The target is the RNA polymerase-binding transcription factor DksA from Buchnera aphidicola subsp. Acyrthosiphon pisum.

Target sequence: MEKEKNKKTSSLNVLSIAGLQPYQKKIDEEYMNKDQILHFYKILETWKTQLQDEINHTLLYIQDNATNFPDPIDRATQEEEFSLDLRNRDRSRKLIKKIEITLKKIKEKDFGYCNSCSVEIGIRRLEARPTADLCIDCKTLAEIREKQMTG

Starting minibinder sequence: GPSELSPKDIARVQEILKRARHKIKESKDKELNAKLADVISRAIVLFRSGEDVKELFRLAKELEELIAQ

Predicted structure:
């Protein structure tokens, strides 16, 4: 399965979407200070806005393609495209919900810490996966447990 | 086998670890914060490994006592 590659590719694009460079850590800088929080706030807000725009463009496309003149061949192709668009829209809405949860963590000063063990997730991991809520060790453990439950 | 922790026990330990992190961020007491950090580190090792559930619960209780100070 290539789930990790797809997830990694989606997360790597968030810096370019926000027009930002990777964060340059200062010596002895506190974790998740004001500068680091602003960096991730910009990433998360820009990413959310882009996903919302993509959903809106999909809705407009579906509305335009509901014209009065579908012949049978065009209708079959249109239904296949519509089904793909609905799945993409659902995935984007789920991502937006994760981003909203993550933005709440910024407000509550919990952003950047593992939900399981409370260690720092790390700037580089969060730049790759801004909605990450587990450190790498706890994420690995959770994935092992999921495989055991499905096996 | 795997951990002997129930889902309820896991959630309780996770909550205690979160509260301990918040206490270190709020507290100006260097000695308390050093003790909290030490107990947290030992608890995390046991929490991830599942190797000694009784000691994990003892460390979790110690964290709750330190947080209450």
């Amino acid at each position: 399965m290539e789930k990790e590659k797809n997830k990694k590719t989606s997360s790597l694009n968030v810096l370019s979407i926000a027009g930002l460079q990777p964060y340059q850590k200062k010596i002895d800088e506190e974790y998740m200070n004001k500068d680091q929080i602003l960096h991730f706030y910009k990433i998360l807000e820009t990413w959310k806005t882009q996903l919302q725009d993509e959903i809106n463009h999909t809705l407009l496309y579906i509305q335009d393609n509901a014209t009065n003149f579908p012949d049978p061949i065009d209708r079959a192709t249109q239904e296949e495209e519509f089904s793909l668009d609905l799945r993409n829209r659902d995935r984007s809405r789920k991502l937006i919900k994760k981003i909203e949860i993550t933005l709440k963590k910024i407000k509550e000063k919990d952003f950047g810490y593992c939900n399981s063990c409370s260690v720092e997730i790390g700037i580089r991991r969060l730049e790759a996966r801004p909605t990450a809520d587990l450190c790498i060790d706890c994420k690995t453990l959770a994935e092992i447990r999921e495989k055991q439950m499905t096996g | 086998g795997p951990s002997e922790l129930s889902p309820k026990d896991i959630a309780r330990v996770q909550e205690i670890l979160k509260r301990a992190r918040h206490k270190i961020k709020e507290s100006k007491d260097k000695e308390l914060n050093a003790k909290l950090a030490d107990v947290i580190s030992r608890a995390i090792v046991l929490f991830r490994s599942g190797e000694d559930v009784k000691e994990l619960f003892r460390l979790a209780k110690e964290l709750e006592e330190l947080i209450a100070q």

All structures and effects on binding described here are computed estimates, untested by experiment.

## Mutant 1: I10E, I40R, R48H

With I10E in binder helix 1 and I40R and R48H in helix 2, predicted binding is improved. The starting design has no reliable placement on DksA. Now E10 forms a salt bridge with target R145, R40 hydrogen-bonds to the backbone of target S118, and H48 rests against target C117 and D137, hydrogen-bonding to the latter. These polar pairings plausibly orient the binder, although their separate contributions are unknown. This mutant becomes the running best.

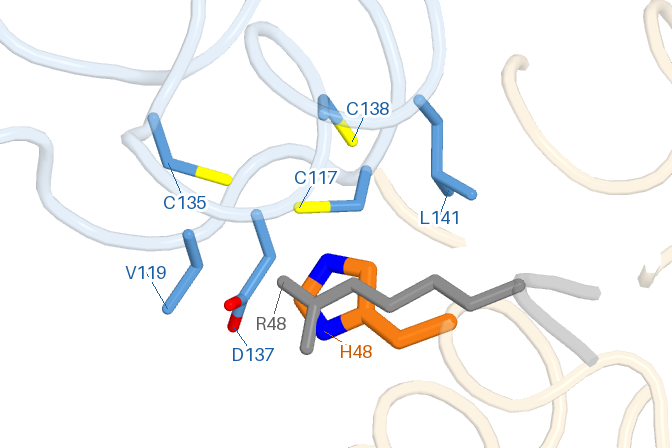
R48H near target C117, D137 and C138, with the old side chain gray, the new one orange and target residues blue. Here and below, any dashes link polar atoms that lie close in one sampled model; some don't hold up in repeat predictions, and the text doesn't count them.

## Mutant 2: K28R

K28R, in a binder loop, reduces predicted binding. K28 has no persistent contact with the target, yet with arginine the binder can no longer be placed with confidence. The charge is conserved, and the contacts offer no explanation. Lysine stays.

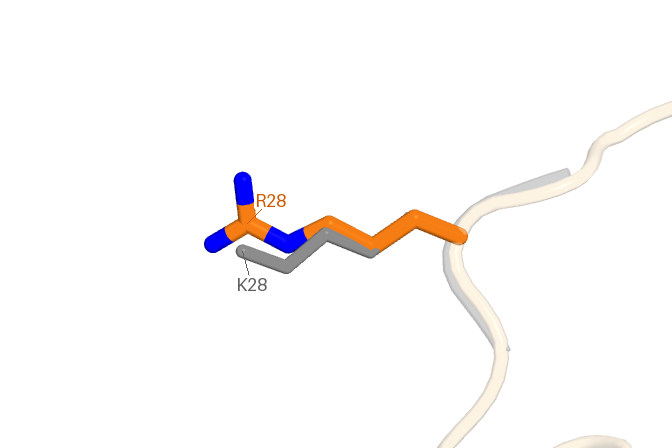
K28R, with no target residue close enough to draw.

## Mutant 3: E10I

Reversing the helix 1 substitution with E10I probably reduces predicted binding. Isoleucine cannot pair with target R145, and binder H48 also loses its hold on target D137. New hydrogen bonds, from binder Q14 to the target S116 backbone and from binder R40 to target S118, seem not to compensate. The running best keeps E10.

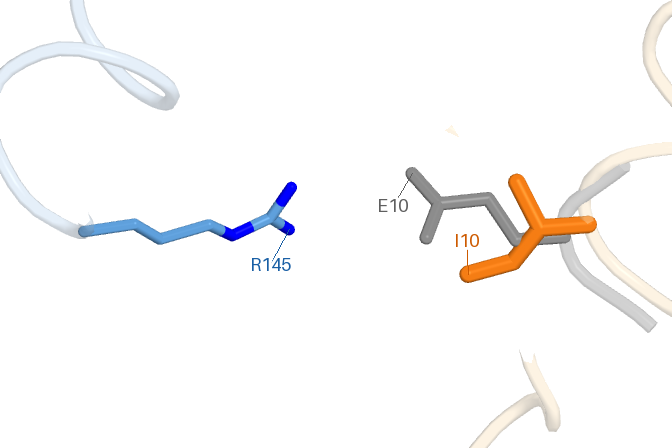
E10I beside target R145.

## Mutant 4: K18R

K18R in helix 1 leaves predicted binding essentially unchanged. Either side chain forms a salt bridge with target D110, so arginine apparently duplicates what lysine does in this setting. Binder P2, H22 and F47 gain contacts with target R145, K109 and S116, respectively, while binder H48 loses its hydrogen bond to target D137. The substitution is not retained.

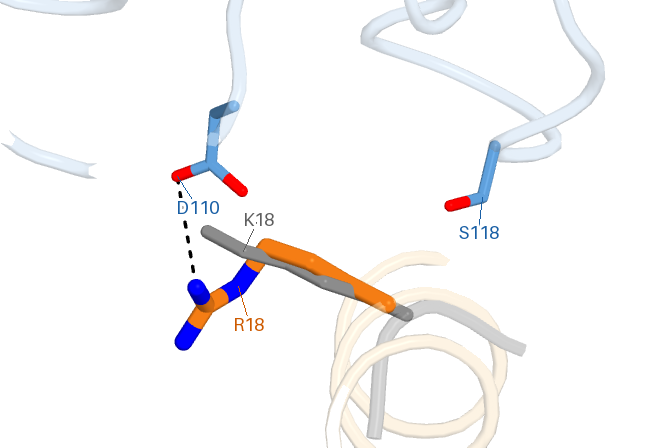
K18R beside target D110 and S118.

## Mutant 5: P7E, F47Y, A60I

When P7E, F47Y and A60I enter helices 1, 2 and 3, respectively, the modelled interface deteriorates sharply. In the running best, F47 lies against target C117, while P7 and A60 make no lasting target contact. The mutant has no dependable binding position, and the failure cannot be assigned to any one substitution. All three are discarded.

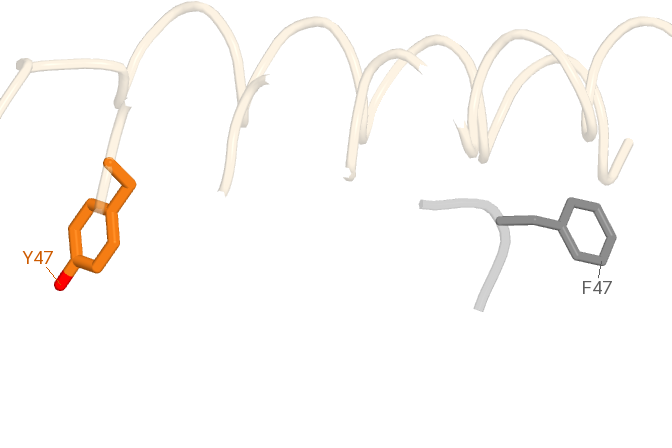
F47Y, with the old binder laid onto the new pose and no target residue close enough to draw.

## Mutant 6: L17F

L17F in helix 1 is expected to give a stronger binder. Both residues pack against target C117, but the broad aromatic ring may cover the cysteine more fully than leucine does. The gain comes despite the loss of a hydrogen bond between binder R21 and target S118. F17 is carried forward.

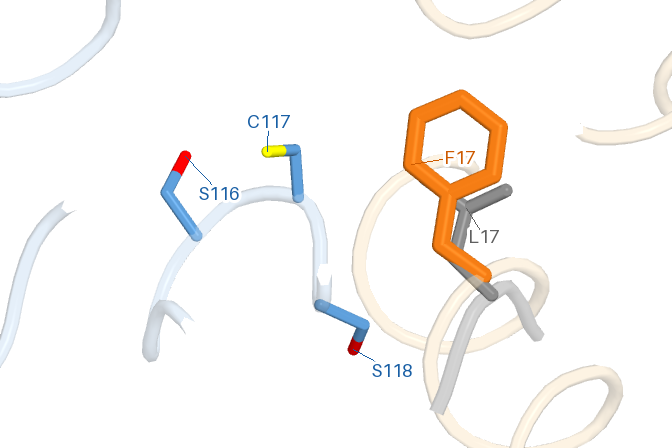
L17F beside target S116, C117 and S118.

## Mutant 7: K8A, K18R, F47Y, K61A

Combining K8A and K18R in helix 1, F47Y in helix 2 and K61A in helix 3 improves predicted binding. In the running best, K18 now only grazes target D110 and S118. R18 packs and forms a salt bridge with D110, and its backbone hydrogen-bonds to S118. Y47 extends the ring's contact from target C117 to S116, and binder H22 meets target K109. Positions 8 and 61 have no stable target partner before or after.

Arginine's reach may matter more here than in mutant 4, and tyrosine is evidently tolerated despite mutant 5, but neither effect is isolated. All four substitutions are kept.

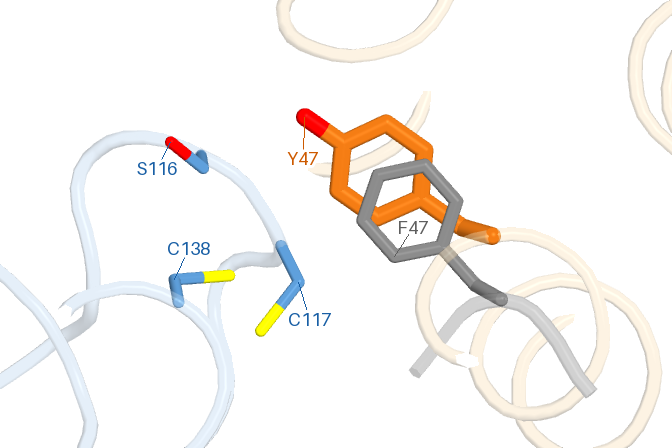
F47Y beside target S116, C117 and C138.

## Mutant 8: E10I, V53P

The modelled interface improves slightly with E10I in helix 1 and V53P in helix 3. The salt bridge to target R145 disappears, as does the hydrogen bond from the binder R18 backbone to target S118, but binder Y47 gains a hydrogen bond to target S116. Neither valine nor proline at 53 engages the target. Since E10I alone is probably unfavorable in mutant 3, proline may help indirectly, or the remodelled interface may depend less on E10. Both substitutions enter the running best.

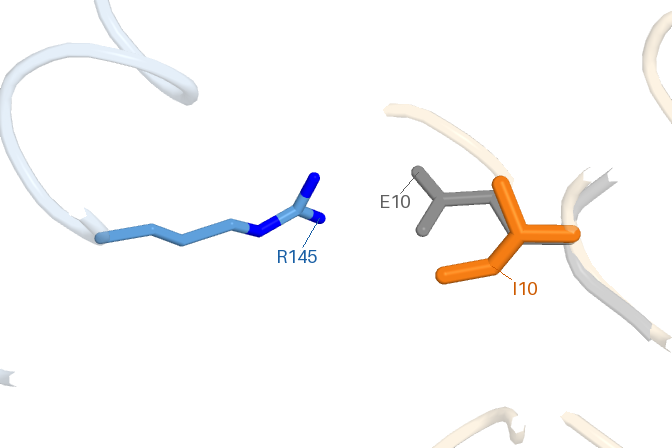
E10I near target R145.

## Mutant 9: F17L, Y47F, K54A

F17L, Y47F and K54A, one in each helix, are expected to make a much weaker binder. L17 and F47 still touch target C117, but without its hydroxyl, residue 47 loses both packing and hydrogen bonding to target S116. Position 54 remains without a regular target contact.

Elsewhere, binder R18 loses its salt bridge to target D110, and binder R21 and H22 lose contacts with target K109. New contacts from binder P2 to target L141 and R145, and from R18 to the target N115 backbone, do not make up for this. F17 and Y47 may help seat the wider interface, though K54A could also contribute. The running best stands.

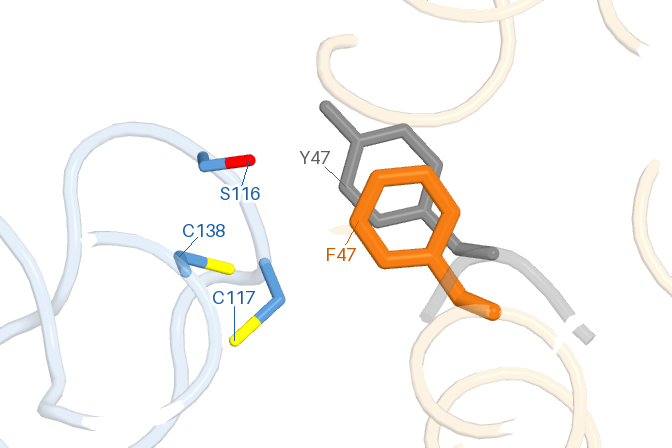
Y47F beside target S116, C117 and C138.

## Mutant 10: R18K, R21H, H22Y

Predicted binding is greatly reduced by R18K, R21H and H22Y, all in helix 1. The outgoing residues converge on target D110, the arginines through salt bridges and H22 through a hydrogen bond. R21 also bonds to the target K109 backbone and leans on target Y113, while H22 lies against K109. The mutant finds no convincing placement. Histidine, shorter than arginine and mostly neutral, is plausibly a poor replacement at 21, but the substitutions cannot be separated. None is kept.

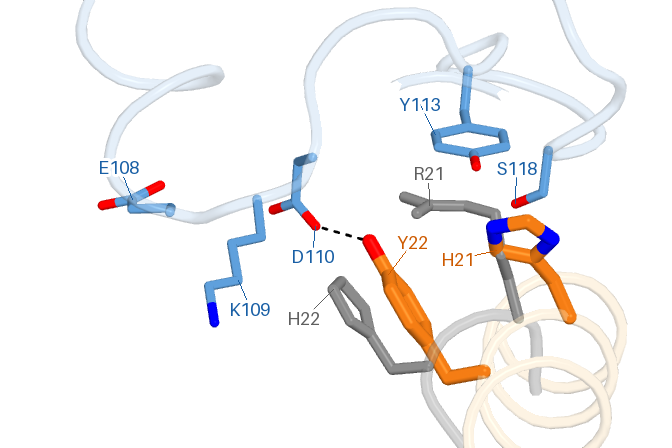
R21H and H22Y near target E108, K109, D110, Y113 and S118.

## Mutant 11: E65R

After E65R in helix 3, predicted binding is about the same. Neither side chain contacts the target consistently, which may be why the charge reversal matters little. Binder R21 regains a hydrogen bond to target S118 without evident benefit, and E65 stays.

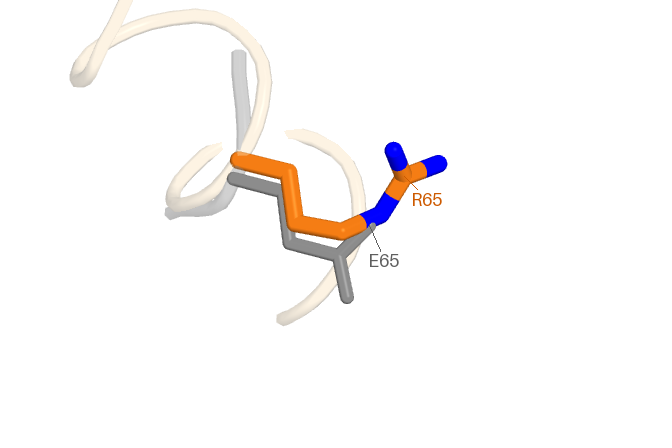
E65R, with no target residue near enough to show.

## Mutant 12: L5P, I10E, F57L

With L5P in the N-terminal loop, I10E in helix 1 and F57L in helix 3, the modelled interface improves. E10 restores the salt bridge to target R145, while positions 5 and 57 lack a lasting target contact in either form. Binder Y47 gains packing against target C138, although it and binder Q14 lose their hydrogen bonds to target S116. The charge pair is a plausible contributor, but indirect effects of P5 or L57 remain possible. This mutant becomes the running best.

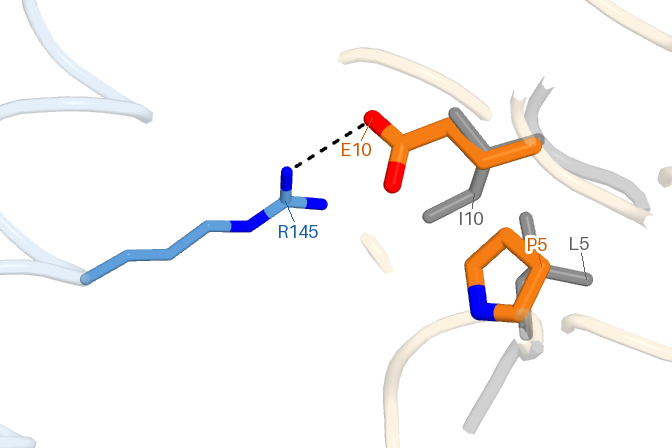
I10E and L5P, shown with target R145.

## Mutant 13: R21N, H22N, I44F, H48R

R21N and H22N in helix 1, together with I44F and H48R in helix 2, severely reduce predicted binding. Beforehand, R21 and H22 between them engage target K109, D110, Y113 and S118, I44 sits against target V119, and H48 covers target C117 and D137. Afterwards, no trustworthy binding arrangement remains. Short, neutral asparagines may fail to hold D110, and the larger helix 2 residues may crowd the target, but the cause is unresolved. The set is discarded.

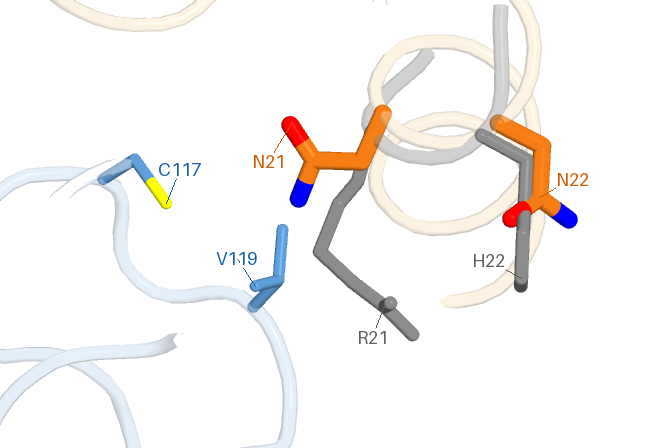
R21N and H22N, with the old binder laid onto the new pose and target C117 and V119 drawn.

## Mutant 14: E10I, F17L, K25A

A mutant carrying E10I, F17L and K25A along helix 1 is expected to be a weaker binder. I10 gives up the salt bridge to target R145, and A25 lacks lysine's hydrogen bond to target Y113. L17 still meets target C117. The result agrees with the preference for phenylalanine in mutant 6, although the lost polar contacts may share responsibility. The running best is retained.

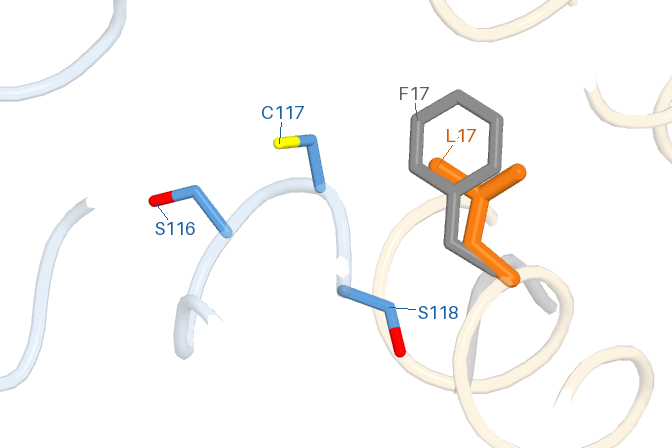
F17L beside target S116, C117 and S118.

## Mutant 15: E4P, E10I, I44V

Predicted binding is practically unchanged by E4P in the N-terminal loop, E10I in helix 1 and I44V in helix 2. Valine preserves isoleucine's contact with target V119, position 4 has no firm target partner either way, and the salt bridge to target R145 is lost. Binder Q14 and Y47 regain hydrogen bonds to target S116, while binder R40 and Y47 lose contacts with target S118 and C138, respectively. Binder H48 trades target C117 for L141. These gains and losses appear to balance, and the substitutions are not adopted.

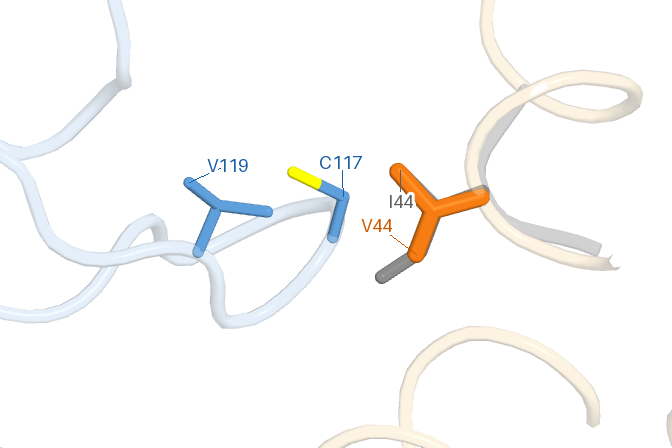
I44V beside target C117 and V119.

## The overall best design

Mutant 12 is the overall best. Its predicted binding is greatly improved over the start, and its interface is modelled with moderate confidence.

Final sequence: GPSEPSPADEARVQEIFRRARHKIKESKDKELNAKLADVRSRAIVLYHSGEDPKELLRLAAELEELIAQ

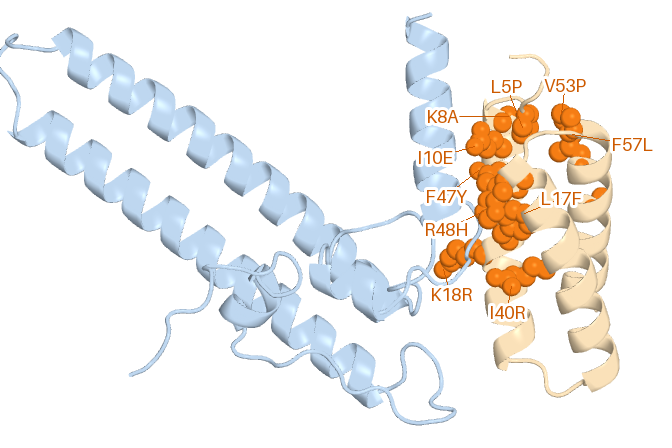
The final complex, with the target pale blue, the binder pale orange and side chains that differ from the start as orange spheres.

## What DksA asks of a binder

The predictions favor two helices that cover the target loop from S116 to V119. Binder F17, Y47 and H48 set rings against target C117, with the clearest evidence for phenylalanine over leucine at 17. Alongside them, binder Q14 meets target S116, binder R40 donates a hydrogen bond to the target S118 backbone, and an aliphatic residue at 44, isoleucine or apparently valine, suits target V119.

Around this patch, the favored side chains are polar: arginines at binder 18 and 21 and histidine at 22 for target D110 and its neighbors, and lysine at 25 for target Y113. Glutamate at binder 10 pairs with target R145 and seems helpful in some settings but dispensable in others.

The predictions argue against replacing R21 and H22 together or trimming F17 and Y47 together, although both warnings rest on combined substitutions. They also disfavor K28R, which shows that even a conservative change outside the contact surface can unsettle the modelled complex.